# Fitting a minibinder to the loops of a CoA-binding protein

A loop proline, flanked by lysine and arginine side chains, marks this site on a CoA-binding protein from Pseudomonadota. A 74-residue minibinder meets it with two helices.

Target sequence: MDKQTEIIYSLPSDAELIALFTRVKSIAVIGLSPKADRPSHRVAKHMQEFGFDIIPVRPAVKEVLGVKAYTSLLEIPFEVDLVNVFRAPKFIAGVTEQCIDKKVSALWLQEGVIDIESANQACKENIFTVMDKCIYKEYVRLMK

Starting binder: SLKDEMEAIIEGILSYLYKPESFYDDIAHGTKHRIAEGSTDELRERLAIAEEFANYYYEQAEYYAKLLRKVKAL

A model of the two together, with the target as the first chain:
Amino acid sequence: MDKQTEIIYSLPSDAELIALFTRVKSIAVIGLSPKADRPSHRVAKHMQEFGFDIIPVRPAVKEVLGVKAYTSLLEIPFEVDLVNVFRAPKFIAGVTEQCIDKKVSALWLQEGVIDIESANQACKENIFTVMDKCIYKEYVRLMK
Amino acid sequence: SLKDEMEAIIEGILSYLYKPESFYDDIAHGTKHRIAEGSTDELRERLAIAEEFANYYYEQAEYYAKLLRKVKAL
């Protein structure tokens, strides 16, 4: 039996998501906009207000939400608990490779961000993966 | 020094790249609002083009930010 053919992405259960939110403290947000009216900014701000440590990842920007921004995931010099991604699907394969290289334990692709092949790869590498969901909406739904 | 000159050049490129990225990102954002009011083929094409250019400049900024860190490590 081929392990790869037995591991395909499926949406985690509510119980699994609650457990994830309970254990996560730091969130690296890839594609976090410095502009307050952008979805990535509003979502990250809400999660910061809920008490998560937000680590912005966006090149050419020094700071977002009062926190130092890094140019890429791999440039962050410490462990992060979850990677939240606001990038077009065509960039997700590269982001997933960075998550594997950094040994990230959780990957969350936002609403409209769908790349089945990358989600399957992340699951194969034992990365807890959520795809095509808003982390803020799920947190409110499950943790309020 | 040569290292200092290389750093200054790359920092200038990074500072420059934010402007076109921001410009096309604004067009994409505004076009999404218009599409929500009534989608057309013209609006969808405009969005696709604006997003393509915004993404291009985002990637260029990633490249030069990585290059700057490599030069600083010399």
């Amino acid at each position: 039996m081929d392990k790869q053919t037995e591991i395909i992405y499926s949406l985690p259960s509510d119980a699994e998501l609650i457990a994830l939110f309970t254990r996560v403290k730091s969130i690296a947000v890839i594609g976090l906009s410095p502009k307050a009216d952008r979805p990535s900014h509003r979502v990250a701000k809400h999660m910061q207000e809920f008490g998560f440590d937000i680590i912005p990842v966006r090149p050419a920007v020094k700071e977002v939400l009062g926190v130092k921004a890094y140019t890429s995931l791999l440039e962050i010099p410490f462990e992060v608990d979850l990677v939240n991604v606001f990038r077009a699907p065509k960039f997700i394969a590269g982001v997933t490779e960075q998550c594997i290289d950094k040994k990230v334990s959780a990957l969350w692709l936002q609403e409209g961000v769908i790349d089945i092949e990358s989600a399957n790869q992340a699951c194969k590498e034992n990365i807890f993966t959520v795809m095509d969901k808003c982390i803020y909406k799920e947190y409110v739904r499950l943790m309020k | 020094s040569l290292k200092d000159e290389m750093e200054a050049i790359i920092e200038g490129i990074l500072s420059y790249l934010y402007k076109p990225e921001s410009f096309y990102d604004d067009i994409a954002h505004g076009t999404k609002h218009r599409i929500a009011e009534g989608s057309t083929d013209e609006l969808r094409e405009r969005l696709a083009i604006a997003e393509e250019f915004a993404n291009y400049y985002y990637e260029q900024a990633e490249y030069y930010a990585k290059l700057l860190r490599k030069v600083k490590a010399l």

That proline, target P59, lies against binder helix 2, while aspartates on helix 1 pair with target K35 and R38. Every structure and outcome here is a computed prediction, untested by experiment. Each substitution is made in the binder, starting from the best design so far, and is judged against that design.

## The proline and the basic loop

Q: Binder A61, on helix 2, rests on target P59. Hypothetically, would A61→S make binding worse or better?

A: Worse, the prediction says, so alanine stays. Serine still meets the proline, and may pay for shielding its hydroxyl from water without reaching anything new.

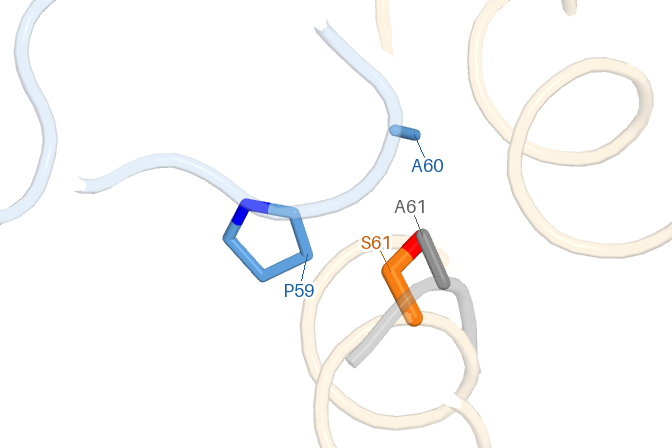
A61→S beside target P59 and A60, with the old side chain gray, the new one orange and target residues blue. Throughout, dashed lines are the polar contacts of just the one model drawn; only those that persist from model to model count as bonds in the text.

Q: Binder D26 forms salt bridges with target K35 and R38, while N55 hydrogen-bonds to target R87 and touches F91. What verdict would you give D26→Y with N55→W?

A: Strongly unfavourable; predicted binding drops, and both are discarded. The binder finds no reliable placement. Lost polar contacts or added bulk could be responsible, but neither substitution can be singled out.

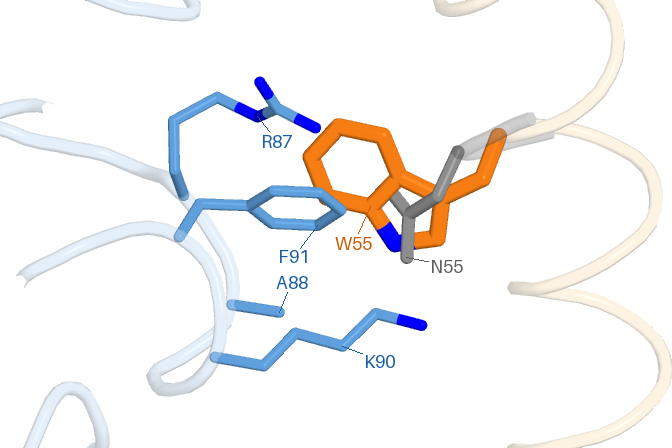
N55→W laid onto the earlier pose, near target R87, K90 and F91.

Q: Binder K66, on helix 2, makes no lasting contact with the target. Give me a call on K66→R: keep, cut, or indifferent?

A: Indifferent; modelled binding is about flat, and lysine stays. Arginine carries the same charge and likewise finds no regular partner.

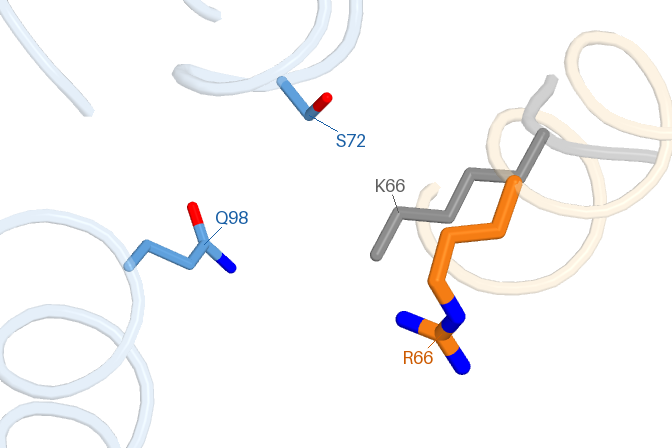
K66→R with target S72 and Q98.

Q: Binder S22 hydrogen-bonds to target K35 through both backbone and side chain, and binder E62 lies against target P59. True or false: S22→T with E62→N strengthens binding.

A: False; predicted binding weakens, and neither is kept. T22 only grazes target K35, and N62 grazes target P59 and T71. Binder D25 also loses its bridge to K35. The looser hold seems to outweigh a new bridge from binder E59 to target R87.

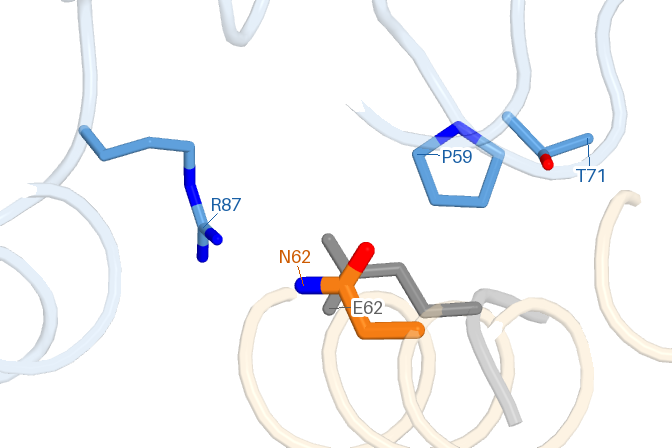
E62→N with target P59, T71 and R87.

Q: Binder D25, on helix 1, forms salt bridges with target K35 and R38. What happens to affinity when D25→W is introduced?

A: Predicted affinity falls sharply, so aspartate stays. No dependable binding arrangement emerges, which suggests that this version of the binder relies on those bridges or cannot accommodate the large ring.

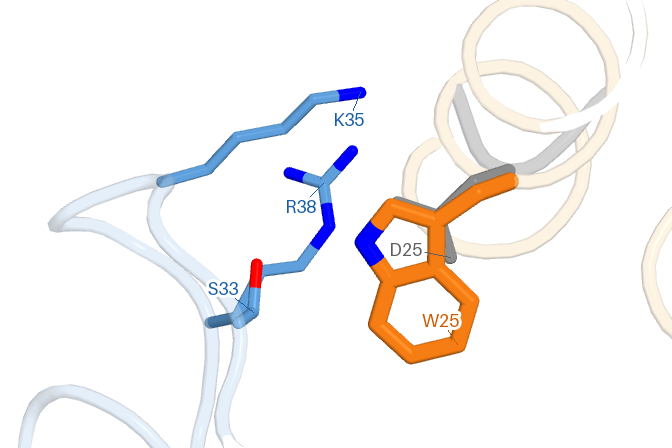
D25→W overlaid on the earlier pose, beside target S33, K35 and R38.

## Along helix 2

Q: Binder A61 offers target P59 just a methyl group. Would A61→R make binding worse or better?

A: Far worse by prediction, and it is dropped. The binder cannot be placed with confidence. A long, positive side chain may be hard to fit so near target R58.

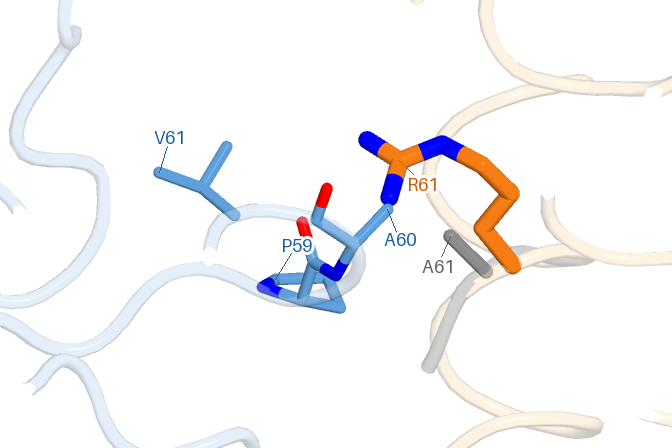
A61→R laid onto the earlier pose, with target P59, A60 and V61.

Q: At that same contact with target P59, what verdict would you give A61→Q?

A: Favourable; predicted binding goes up, making this the best design so far. Glutamine touches both target P59 and A60, so reach without charge may suit this spot. Binder Y18 also gains contact with target P34, and binder R69 a hydrogen bond to target S72, although binder E62 leaves the proline.

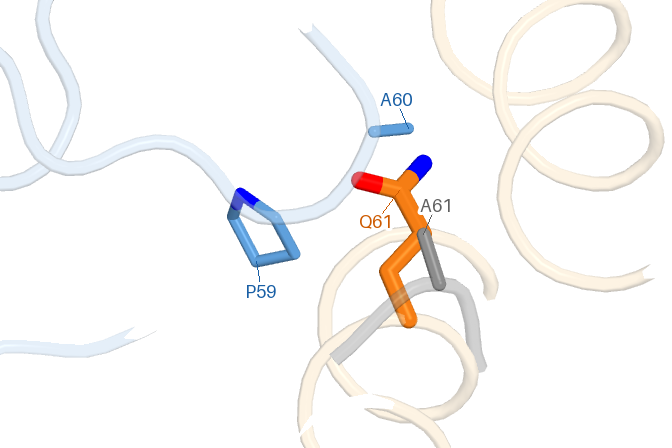
A61→Q beside target P59 and A60.

Q: Binder R44, on helix 2, has no regular target partner. Is R44→K a keep, a cut, or indifferent?

A: Indifferent; computed binding hardly moves, and arginine stays. Lysine finds no partner either. The hydrogen bond from binder R69 to target S72 disappears, apparently at little cost.

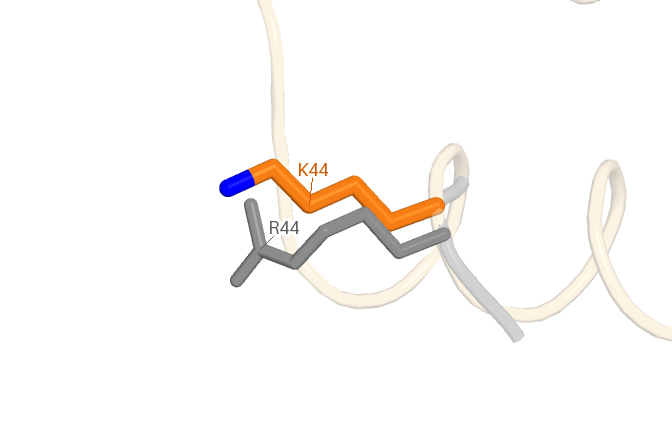
R44→K, with no target residue near enough to draw.

## Around the target's arginines

Q: In the best design so far, binder H29 leans on target R38, and binder E62 forms a salt bridge with target R87. True or false: H29→F with E62→V strengthens binding.

A: True, predicted binding improves, and both are carried forward with Q61. F29 lies against target D37 and R38, while V62 only brushes target P59 and R87. Binder E59 now bridges to target R87, and binder K72 to target E75. The gain could come from the ring's packing, the rearranged charges, or both.

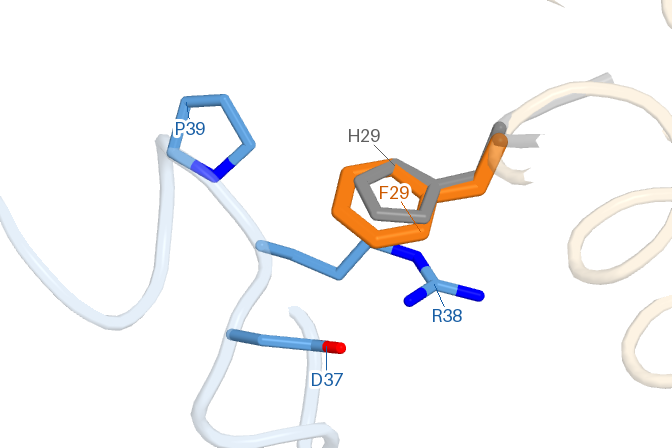
H29→F with target D37, R38 and P39.

Q: Binder E21 forms a salt bridge with target R58, and binder F29 covers target D37 and R38. What happens to affinity with E21→R and F29→E?

A: Modelled affinity falls steeply, and both are rejected. No trustworthy pose remains. Arginine plausibly repels target R58, and glutamate puts a negative charge near target D37, but their effects cannot be separated.

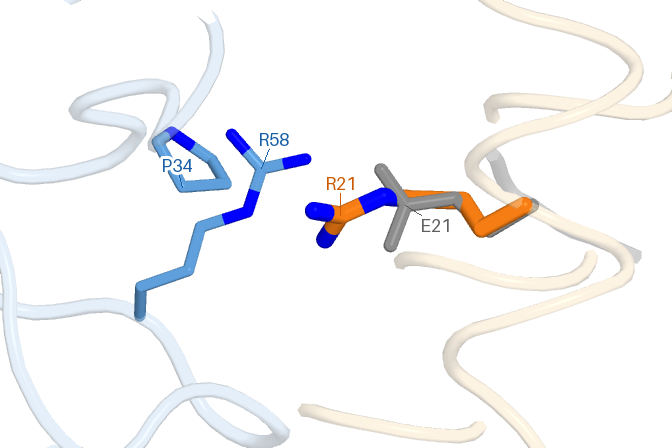
E21→R overlaid on the earlier pose, near target P34 and R58.

Q: Binder Y58 hydrogen-bonds to the backbone of target G31 and nestles against that residue, R58, P59 and R87. Binder F29 rests on target D37 and R38. Would F29→L with Y58→W make binding worse or better?

A: Much worse in the prediction, so neither is kept. W58 adds contact with target I30 but loses the hydrogen bond, and L29 touches only target R38. Binder S22 and D25 each lose a link to target K35, and binder E59 its bridge to target R87. Extra packing probably cannot repay these polar losses.

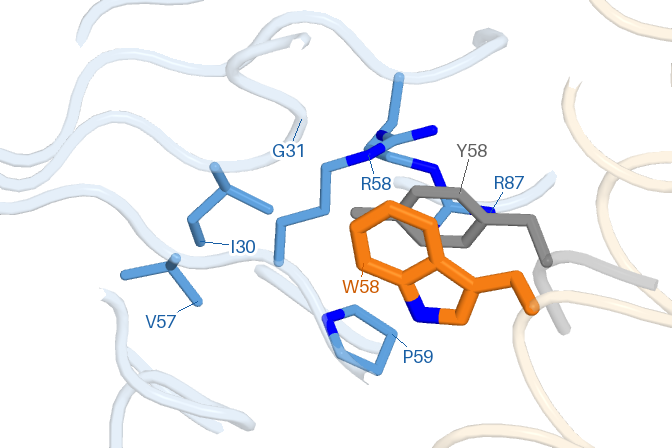
Y58→W among target I30, G31, R58, P59 and R87.

## Beside the proline and toward target F91

Q: On helix 1, binder L14 skims target P59, A60 and T71, while binder P20 has no lasting contact. What is your call on L14→I with P20→Q: keep, cut, or indifferent?

A: Indifferent; expected binding is roughly level, and neither is adopted. I14 settles against target A60, and Q20 finds no partner. The bridge to target E75 passes from binder K72 to R69, one of several shifts that seem to balance out.

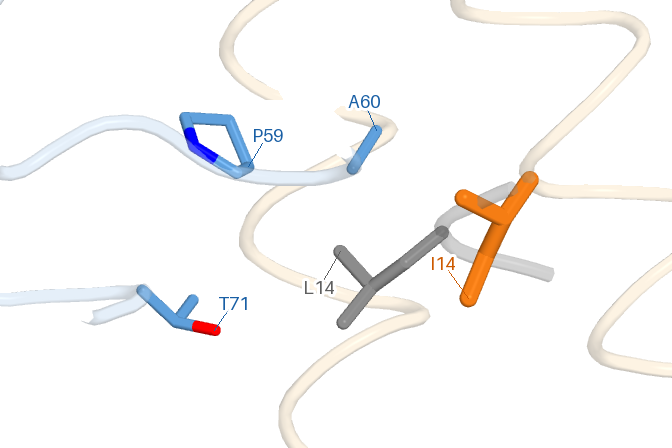
L14→I with target P59, A60 and T71.

Q: Binder A65, on helix 2, sits against target T71. True or false: A65→R strengthens binding.

A: False; predicted binding is far weaker, and alanine stays. The binder's placement becomes uncertain, perhaps because arginine needs more room than this close approach allows.

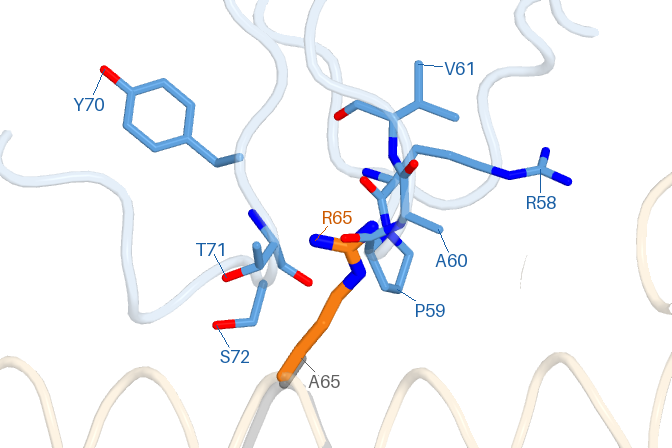
A65→R laid onto the earlier pose, near target P59, Y70, T71 and S72.

Q: Binder N55 hydrogen-bonds to target R87 and touches F91, while binder Q61 meets target P59 and A60. What happens to affinity with N55→Q and Q61→M?

A: Computed affinity falls a long way, and both are dropped. Q55 still touches target F91 but bonds to K90 instead, M61 keeps the same partners, and binder Y58 stops packing against target G31. These modest shifts do not readily explain so large a loss.

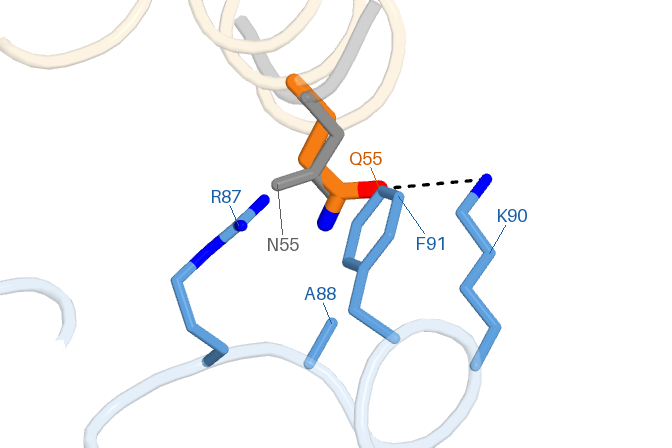
N55→Q with target R87, A88, K90 and F91.

## The basic loop and the binder's outlying surface

Q: Binder D25 still bridges to target K35 and R38, now in a design carrying F29, Q61 and V62. Would D25→W make this binder worse or better?

A: Better, by prediction, and it becomes the best design so far. W25 only brushes target R38, R58 and R87. Binder E21 gains a bridge to target R87, binder F29 shifts from target D37 to P39, and binder Y58 trades packing with target G31 for F91. The benefit may therefore be indirect. The same substitution fares badly in the starting design, so its effect depends on the surrounding sequence.

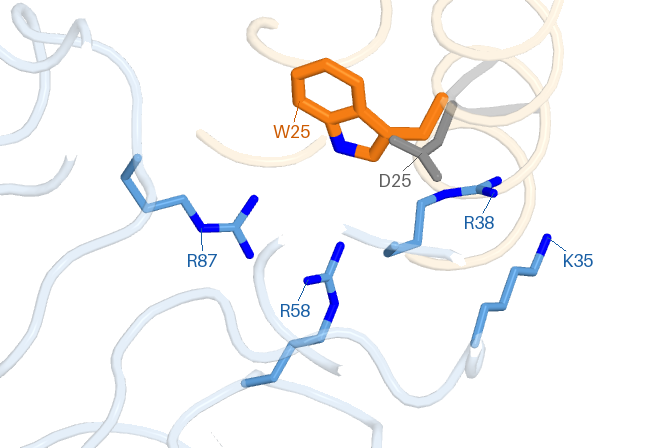
D25→W with target K35, R38, R58 and R87.

Q: Binder E42, on helix 2, makes no consistent target contact. What verdict would you give E42→A?

A: Strongly unfavourable; predicted binding goes down, and glutamate stays. Alanine has no target partner either, yet binder E21 loses its bridge to target R87, and binder E59 switches from target K90 to R87. The contacts leave the size of the drop unexplained.

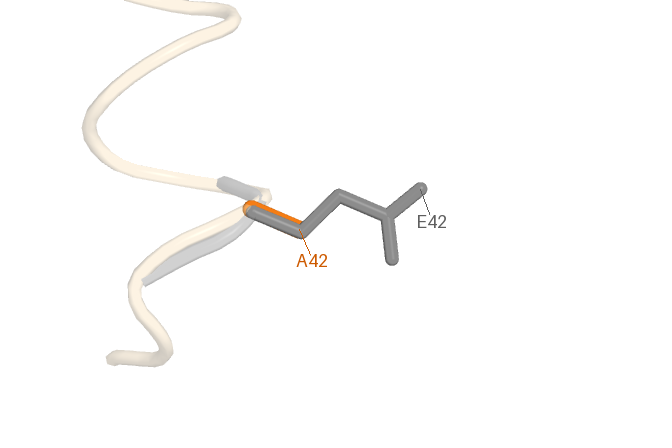
E42→A, with no target residue within drawing distance.

## What this target wants

The best design overall carries D25→W, H29→F, A61→Q and E62→V. It is predicted to bind far better than the start, with a confidently modelled interface.

Final binder: SLKDEMEAIIEGILSYLYKPESFYWDIAFGTKHRIAEGSTDELRERLAIAEEFANYYYEQQVYYAKLLRKVKAL

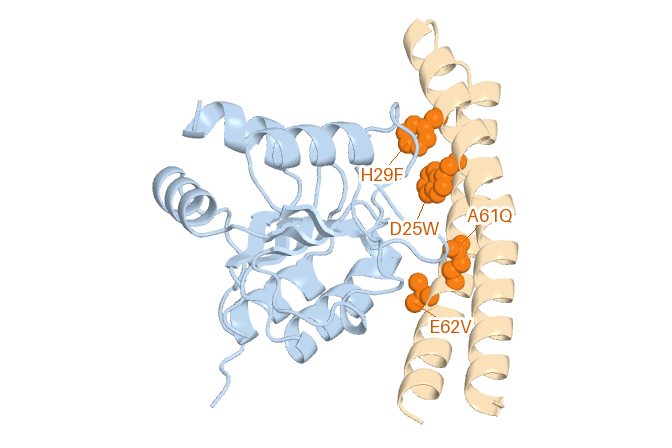
The final complex, with the target pale blue, the binder pale orange and side chains that differ from the start as orange spheres.

The predictions favour acidic side chains facing the target's basic loops: binder E21 at target R58 and R87, D26 at target K35 and R38, and E59 at target K90. Binder S22 adds a hydrogen bond to target K35, while the binder's positive R69 and K72 pair with target E75.

Aromatic rings supply much of the modelled packing, with binder Y18 on target R58, A60 and V61, F29 on target R38 and P39, and Y58 on target P59, R87 and F91. Binder N55 also meets target F91. Glutamine is the favoured choice among those tried at binder position 61, and small alanine beats arginine at 65.

The predictions disfavour arginine at binder position 61 as well, along with serine there and alanine at 42. Paired substitutions that disturb binder E21, S22, D26, N55 or Y58 also fare poorly, though individual blame is uncertain. Tryptophan at 25 is favoured only in the design already carrying F29, Q61 and V62, so a substitution is worth judging again once the interface around it has changed.